# Reading a Minibinder Interface on a Nucleotidyltransferase Domain

The target is a nucleotidyltransferase domain-containing protein from Chloroflexota. Enzymes of this kind transfer a nucleotide onto another molecule.

Target sequence: MIPTSSGSAVEGVGAVKEEGLRHLTDRERAVLNEFLSKVLEQHGSDVELIRLFGSKVRGDFDEESDIDVLVVVNKDGQLWDDLVALEVDLMLKYNVVISSLIMSKENYEWHRRYRAPLYRSIEREGVDLWMRTPKSSSVSA

The binder is a minibinder of 92 residues, and two of its helices, helix 1 and helix 3, do most of the work at the interface.

Starting binder sequence: HLDGLSKEERQKYLAEERKATLKSLMKGYHRSFKKRAKKLVHGDLDELDGILDQFFVEFDAAGDDQDKQIAVLKKHIRKLRDSVNNAIVADQ

The two are predicted to dock like this:
Amino acid sequence: MIPTSSGSAVEGVGAVKEEGLRHLTDRERAVLNEFLSKVLEQHGSDVELIRLFGSKVRGDFDEESDIDVLVVVNKDGQLWDDLVALEVDLMLKYNVVISSLIMSKENYEWHRRYRAPLYRSIEREGVDLWMRTPKSSSVSA
Amino acid sequence: HLDGLSKEERQKYLAEERKATLKSLMKGYHRSFKKRAKKLVHGDLDELDGILDQFFVEFDAAGDDQDKQIAVLKKHIRKLRDSVNNAIVADQ
Repeated sequence: MIPTSSGSAVEGVGAVKEEGLRHLTDRERAVLNEFLSKVLEQHGSDVELIRLFGSKVRGDFDEESDIDVLVVVNKDGQLWDDLVALEVDLMLKYNVVISSLIMSKENYEWHRRYRAPLYRSIEREGVDLWMRTPKSSSVSA
Repeated sequence: HLDGLSKEERQKYLAEERKATLKSLMKGYHRSFKKRAKKLVHGDLDELDGILDQFFVEFDAAGDDQDKQIAVLKKHIRKLRDSVNNAIVADQ
């Protein structure tokens, strides 16, 4: 189970269904947990959505294990370089390929509007790891 | 396995294993991005293979300098990301 964010600056929900992670080894789960924790700790205000997708969700992976993660961001800049550095650090630490598809919020919304093939795959098969809750939402009474 | 090696031989073995690991990770990363690009963009993806070729040239030039090896890996991963993102923008 991926722990929820404990940082006060991060406003979102970590909700991972165990069924969606059934094809991950313990080592791959550790990579994913550390990726999620570090992204949210360092850049949580810039992230809108983090979703696992690809062969590890579908179960049709091959012997070359890789973890595909979608990261939707609400602004450009240092996040793009920091995610590359994080991915390299994790790949070195765990000897597991992890790669992120990083989309601006604008590009993600474009894919939603036009139903690009990759978006349909991610929508059908993806597992939400974290999503931002609207800041203007108050706890409902 | 390392127990039968001198200190110098052990250091060479670990350095070669580190290089093999970094090359394998770059190949895996490149494969992942190419599979995604086929689903995202139309057109020729030879640029992605060219980035991998450039990686091997620059990576070998870094020798055993781990900081340079990691910098070359990060540089070419960024190039893969930029190439696909530029192609996505061009399709819009």

The structures and binding effects described here were computed, not measured.

The site on the target combines three kinds of surface. A helix offers a greasy face, with W80, V84, V88, M91 and L92, plus an acidic residue, E87. Beside it, a strand runs from V97 to M103. Around these lie the acidic residues E64, D66 and D68, and a further patch containing N107, W110, H111, P117 and L118.

The starting binder matches this pattern. Its L22, L25, I70, L73 and I77 meet the target's greasy helix, while its R31, R36 and R81 pair with the target's E64, D68 and E87. Each step below edits the best design so far, and an edit is kept only if the result is predicted to bind better.

## Step 1: R31P

This step replaces the arginine at position 31, in helix 1, with proline. With R31P, binding is predicted to come out far weaker than for the best design so far, so the starting design stays in place.

In the starting design, R31 packs against the target's E64 and forms a salt bridge with it. For P31 the model finds no placement it can trust, so there are no new contacts to read. Proline has no positive charge to offer E64 and tends to break helices, which probably explains the loss.

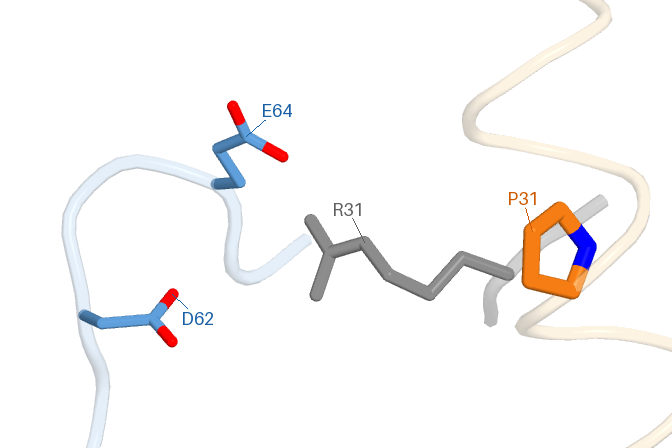
R31P in close-up, with the target's D62 and E64; the old side chain is gray, the new one orange and the target's residues blue. Throughout, dashed lines are the polar contacts of just the one model drawn; only those that persist from model to model count as bonds in the text.

## Step 2: I70V

Here the isoleucine at position 70, in helix 3, becomes valine. In the I70V variant, recognition of the target is predicted to be about as good as before, and the edit is not carried forward.

I70 packs on the target's L92. V70 is one carbon shorter and makes only light contact with L92 and V88. Both side chains are greasy, so the change is probably too small to matter much at this spot.

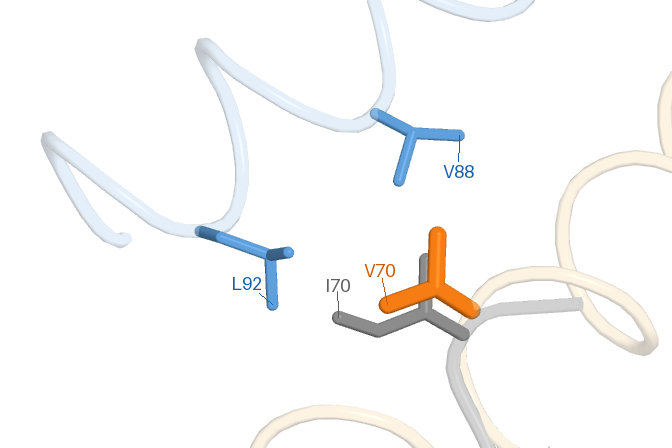
I70V in close-up, with the target's V88 and L92.

## Step 3: K74I

The lysine at position 74, also in helix 3, becomes isoleucine. Next to the best design so far, the K74I variant is predicted to bind the target about equally well, so the lysine stays.

Both side chains pack on the same three target residues, V84, A85 and V88. K74 has no charged partner here, so its charge is probably worth little, and a greasy side chain can cover the same surface. Elsewhere, the binder's L25 gains contact with the target's N95, while its K39 loses L118.

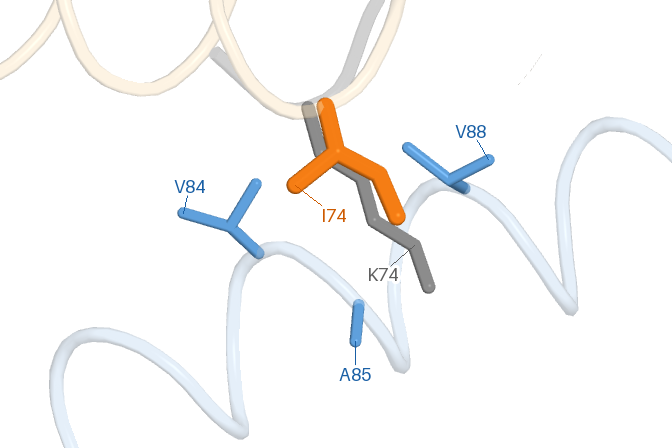
K74I in close-up, with the target's V84, A85 and V88.

## Step 4: Q92E

The glutamine at position 92, the binder's last residue, becomes glutamate. Against the target, the Q92E variant is predicted to perform worse than the best design so far, and Q92 is kept.

Q92 hydrogen-bonds to the target's N107 and packs on W110. E92 still packs on W110 and gains a salt bridge with the target's R115, but the bond to N107 is gone. The new charge pair does not seem to make up for that loss, though the contacts alone cannot prove it.

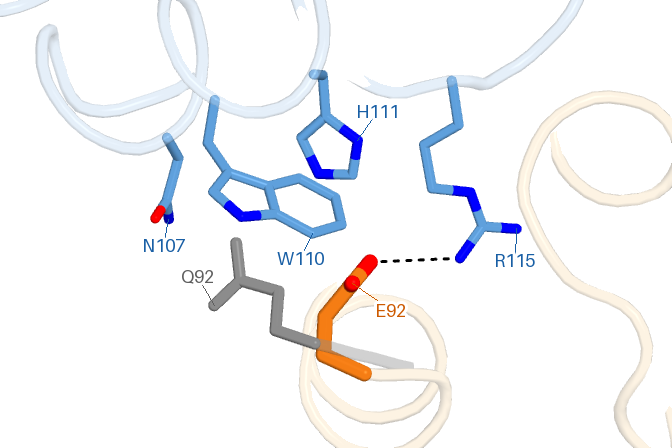
Q92E in close-up, with the target's N107, W110, H111 and R115.

## Step 5: L22I/L25E/Y29W/R81E

Four edits arrive together: L22I, L25E and Y29W in helix 1, and R81E in helix 3. For the combination, the computed change in binding is strongly negative, and none of the four is carried forward.

In the best design so far, L22 and L25 pack on the target's L92, and L25 also reaches M91. Y29 hydrogen-bonds to E87, and R81 forms a salt bridge with that same residue. The variant has no reliable predicted pose. Two of the edits add negative charge, and R81E would set it facing the target's acidic E87, a likely source of repulsion. Still, the blame cannot be divided among the four.

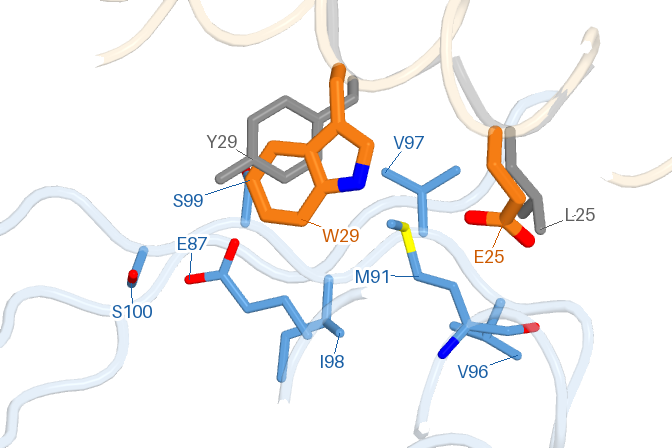
Y29W and L25E, with the variant laid onto the earlier design's pose and the target's E87, M91 and V96 to S100 drawn.

## Step 6: L25M/R31Q/K39R/R81E

This step joins L25M, R31Q and K39R in helix 1 with R81E in helix 3. With these edits, binding is predicted to be far weaker than for the best design so far, which remains unchanged.

Again the model offers no dependable pose. R31Q removes the charge that pairs with the target's E64, and R81E reverses the one that pairs with E87. Losing both pairs would plausibly hurt, but the step does not isolate either edit, and it says little about L25M or K39R.

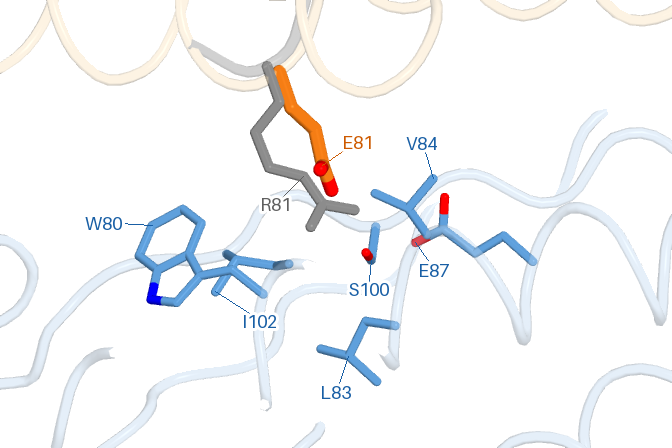
R81E, with the variant laid onto the earlier design's pose and the target's W80, L83, V84, E87, S100 and I102 drawn.

## Step 7: R36K

The arginine at position 36, in the middle of helix 1, becomes lysine. In the R36K variant, recognition of the target is predicted to be better, and this becomes the best design so far.

R36 packs on the target's F53 and D68, forms a salt bridge with D68 and hydrogen-bonds to S99. K36 keeps all of this and adds packing on L101. The positive charge facing D68 is preserved, and the extra greasy contact may account for the gain.

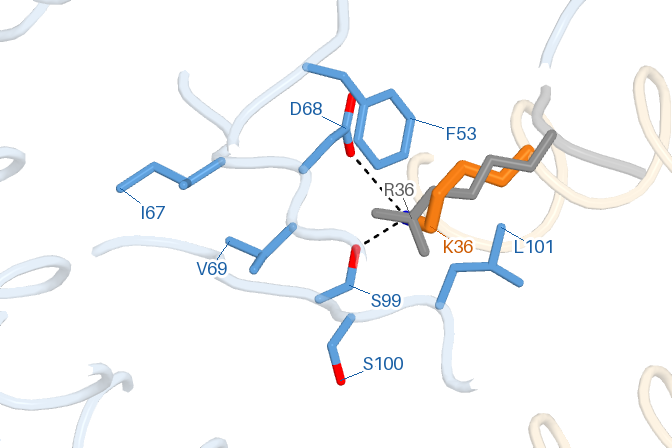
R36K in close-up, with the target's F53, I67, D68, V69, S99, S100 and L101.

## Step 8: Y29W

Now Y29W, seen earlier among four edits, is tried alone. Next to the best design so far, the Y29W variant is predicted to bind the target far worse, so the tyrosine stays.

Y29 hydrogen-bonds to the target's E87 and packs on M91, I98 and S99. W29 keeps the bond and the S99 contact and touches V84, but loses M91 and I98. The whole binder also shifts, and K36 lets go of F53 and L101. Tryptophan's larger ring probably does not fit these surroundings without disturbing its neighbors.

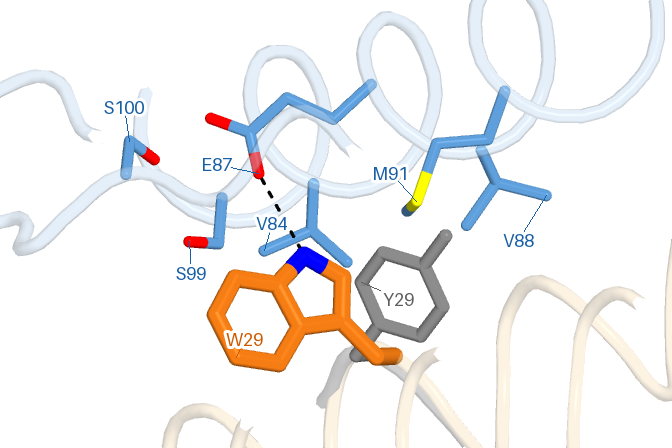
Y29W, with the old binder laid onto the new pose and the target's V84, E87, V88, M91, S99 and S100 drawn.

## Step 9: I88L

The isoleucine at position 88, near the end of helix 3, becomes leucine. Against the target, the I88L variant is predicted to perform on par with the best design so far, and it is not adopted.

I88 packs on the target's M103 and H111. L88 touches M103, H111 and N107, but only lightly. The two side chains are equal in size and equally greasy, which fits the flat result.

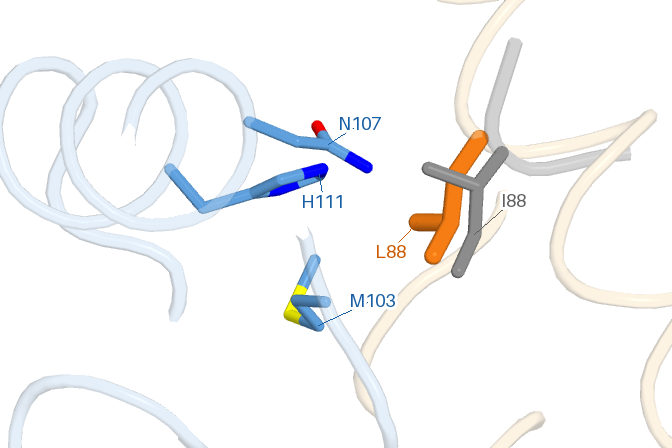
I88L in close-up, with the target's M103, N107 and H111.

## Step 10: K35H

The lysine at position 35, in helix 1, becomes histidine. The computed effect of K35H on binding is flat, and the best design so far stands.

Neither side chain holds a steady contact with the target, so there is little here for an edit to change. Small differences appear elsewhere: the binder's L40 gains the target's M103, while I88 loses it.

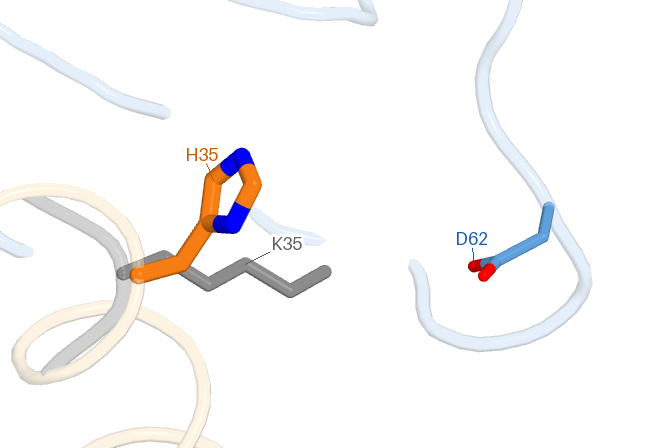
K35H in close-up, with the target's D62.

## Step 11: S32Q/K36W/K74A/R81V

S32Q and K36W in helix 1 are combined with K74A and R81V in helix 3. With this set, binding is predicted to be far weaker than for the best design so far, and none of it is kept.

S32 hydrogen-bonds to the target's D66 and S99, whereas Q32 only grazes them. W36 packs widely but gives up the salt bridge with D68. A74 retains only a faint contact with V84. V81 still packs on W80 but loses its salt bridge with E87 and its bonds to S100. Two charge pairs vanish at once, a likely part of the cost, although the edits cannot be separated.

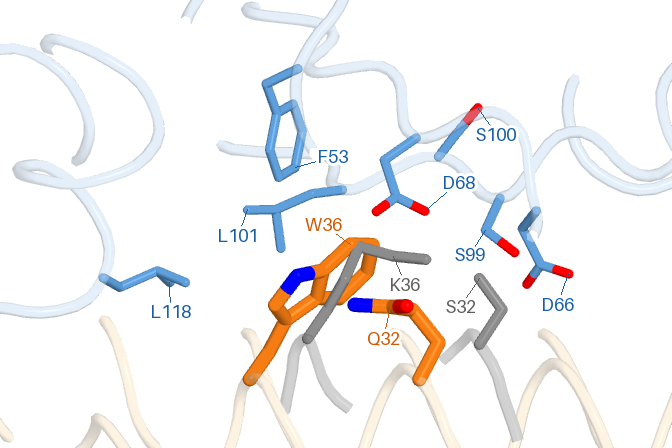
K36W and S32Q in close-up, with the target's F53, D66, D68, S99, S100, L101 and L118.

## Step 12: L25T/Y29F/K74R/I77L

This step brings together L25T and Y29F in helix 1 and K74R and I77L in helix 3. In this variant, recognition of the target is predicted to be poorer, and the best design so far is unchanged.

The binder settles in a different pose. T25 loses L25's packing on M91, L92 and N95. F29 packs on the target's helix but cannot hydrogen-bond to E87, having no hydroxyl. R74 finds a new salt bridge with D68, and L77 moves off V84 to brush the strand. With everything displaced, no single edit can be held responsible.

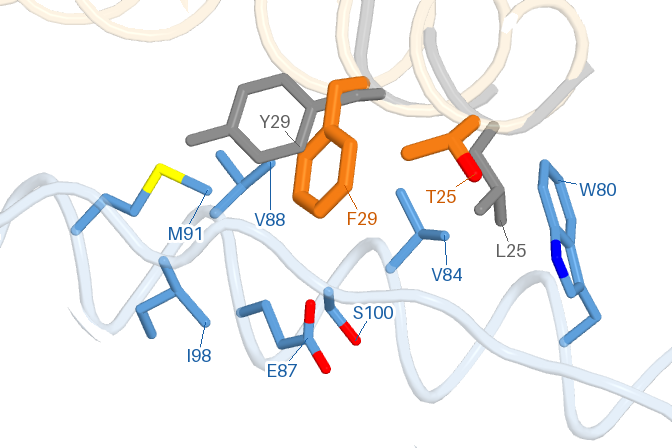
Y29F and L25T, with the old binder laid onto the new pose and the target's W80, V84, E87, V88, M91, I98 and S100 drawn.

## Step 13: L25Y

The leucine at position 25, in helix 1, becomes tyrosine. Next to the best design so far, the L25Y variant is predicted to bind the target far worse, so L25 remains.

L25 packs on the target's M91, L92 and N95. No believable pose emerges for Y25, so its contacts are unknown. A bulky aromatic ring is probably too large for this place.

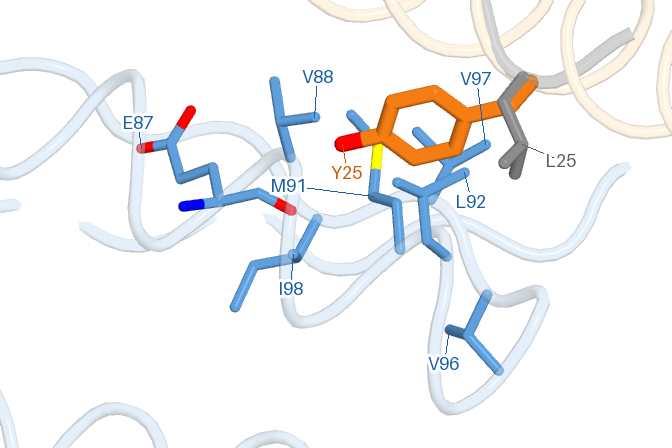
L25Y, with the variant laid onto the earlier design's pose and the target's E87, V88, M91, L92 and V96 to I98 drawn.

## Step 14: R81K

The arginine at position 81, in helix 3, becomes lysine. Against the target, the R81K variant is predicted to perform better than the best design so far, and it takes that place.

K81 keeps the salt bridge with the target's E87, the hydrogen bonds to S100 and the packing on W80 and V84. It loses only I102. Keeping the positive charge explains why the site tolerates lysine, but the contacts do not show why it should be an improvement.

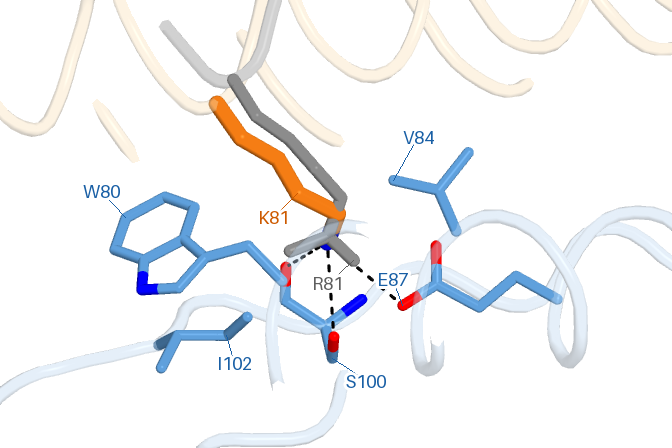
R81K in close-up, with the target's W80, V84, E87, S100 and I102.

## Step 15: L22I

L22I, earlier one of four edits, is now tested alone in helix 1. Its computed effect on binding is flat, and the leucine stays.

Both L22 and I22 pack on the target's L92. The side chains match in size and greasiness, so a similar result is unsurprising.

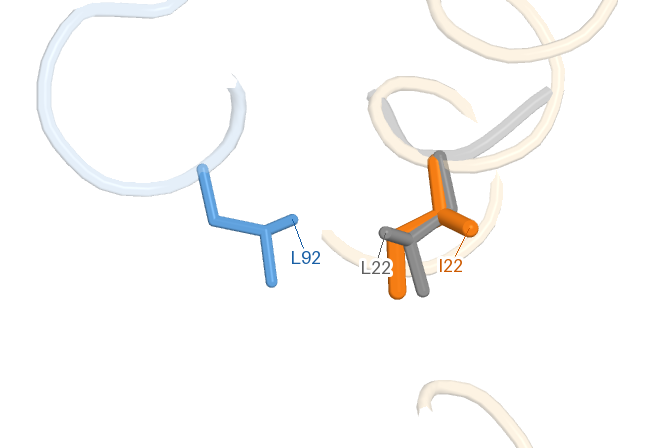
L22I in close-up, with the target's L92.

## Step 16: L25N/Y29W/I77L/R78A

L25N and Y29W in helix 1 are joined by I77L and R78A in helix 3. With these four edits, binding is predicted to be stronger than for the best design so far, and all four are carried forward.

N25 still packs on the target's M91, and adds V97 and a hydrogen bond to N95. W29 gives up the bond to E87 but gains one to the backbone of I98, and packs on E87, V88, M91, V97 and S99. L77 packs on V84 as I77 does. A78 keeps V84 but loses W80 and the salt bridge with D81. Y29W does badly alone in step 8, so its new neighbors may help it here, but which of them matters is not shown.

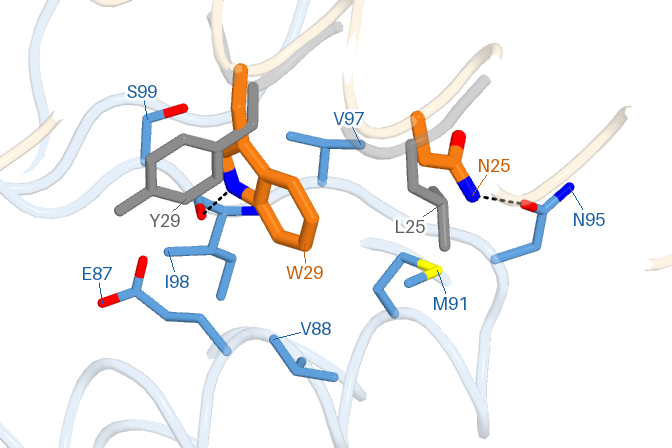
Y29W and L25N in close-up, with the target's E87, V88, M91, N95, V97, I98 and S99.

## Step 17: K39S

The lysine at position 39, near the end of helix 1, becomes serine. In the K39S variant, recognition of the target is predicted to be intact but no better, so K39 is retained.

K39 packs on the target's P117, L118 and S121 and hydrogen-bonds to S121. The much shorter S39 reaches only L118. These contacts seem to contribute little to the predicted binding.

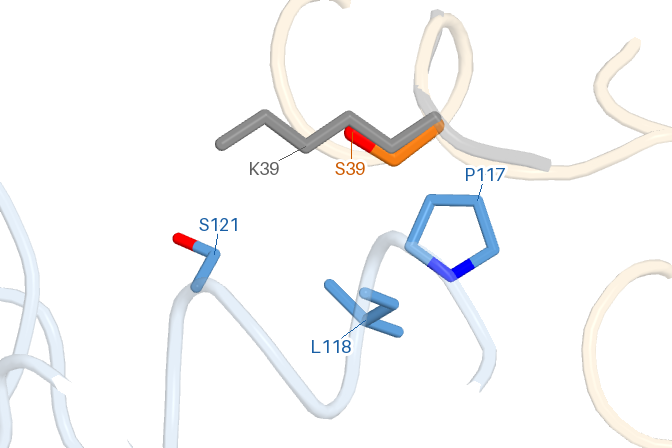
K39S in close-up, with the target's P117, L118 and S121.

## Step 18: R31L/L40R/L77A/D91P

Four edits come together: R31L in helix 1, L40R in the loop after it, and L77A and D91P in helix 3. Next to the best design so far, this variant is predicted to bind the target far worse, and it is set aside.

L31 barely meets the target's E64, where R31 forms a salt bridge. A77 is smaller than L77 and only skims V84 and V88. R40 still packs on L118, and P91 gains W110. The lost charge and lost greasy bulk are plausible causes, but they are not separated from the other edits.

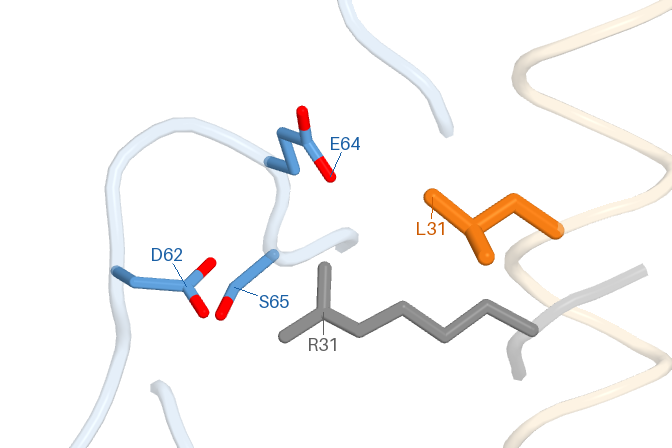
R31L in close-up, with the target's D62, E64 and S65.

## Step 19: L77T

The leucine at position 77, in helix 3, becomes threonine. Against the target, the L77T variant is predicted to perform far worse than the best design so far, which therefore stands.

L77 packs on the target's V84. In the variant the binder adopts a different pose, with T77 against M91 and V97 instead. Threonine is smaller and more polar than leucine, so it probably anchors this greasy spot less well.

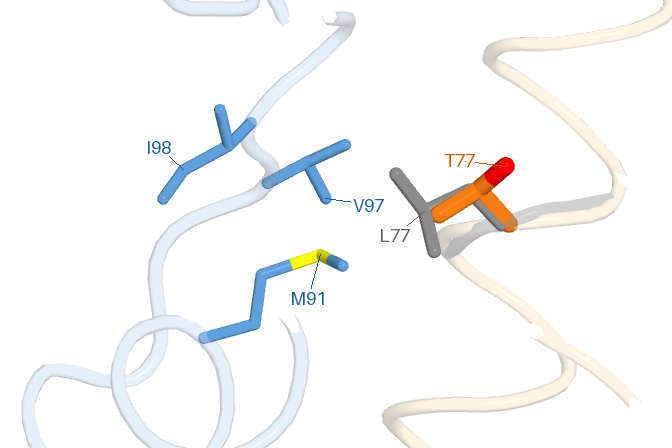
L77T, with the old binder laid onto the new pose and the target's M91, V97 and I98 drawn.

## The best design overall

The best design is the one from step 16. It carries R36K, R81K and L25N/Y29W/I77L/R78A, and is predicted to bind far better than the starting design.

Final binder sequence: HLDGLSKEERQKYLAEERKATLKSNMKGWHRSFKKKAKKLVHGDLDELDGILDQFFVEFDAAGDDQDKQIAVLKKHLAKLKDSVNNAIVADQ

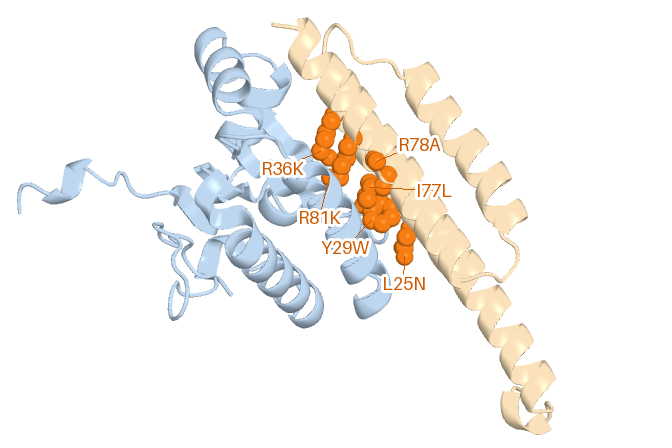
The whole final complex, with the target pale blue, the binder pale orange and the side chains that differ from the start shown as orange spheres.

## What this target wants from a binder

The predictions favor positive charge opposite the target's acidic residues. Lysine does better than arginine at binder positions 36 and 81, facing D68 and E87. Position 31, facing E64, favors arginine: proline fails there alone, while glutamine and leucine appear only in losing groups.

Against the target's greasy helix, position 77 favors a bulky, greasy side chain over threonine. Positions 22 and 70 also sit on this surface, but accept a close greasy substitute with little change.

Positions 25 and 29 are best considered together. Asparagine and tryptophan appear there in the best design, yet tryptophan alone on the earlier background is predicted to be harmful, as is tyrosine at 25. The asparagine was never tested alone, so its own share is unknown.

At the edge, the predictions favor keeping the neutral glutamine at 92, which bonds to N107. Positions 35, 39 and 88 tolerate the single changes tried, as does 74 in the starting design, so they look like less rewarding places to seek gains. What to avoid, above all, is giving up positive charge near E64, D68 or E87, putting proline at position 31, and forcing a large ring into helix 1 without adjusting its surroundings.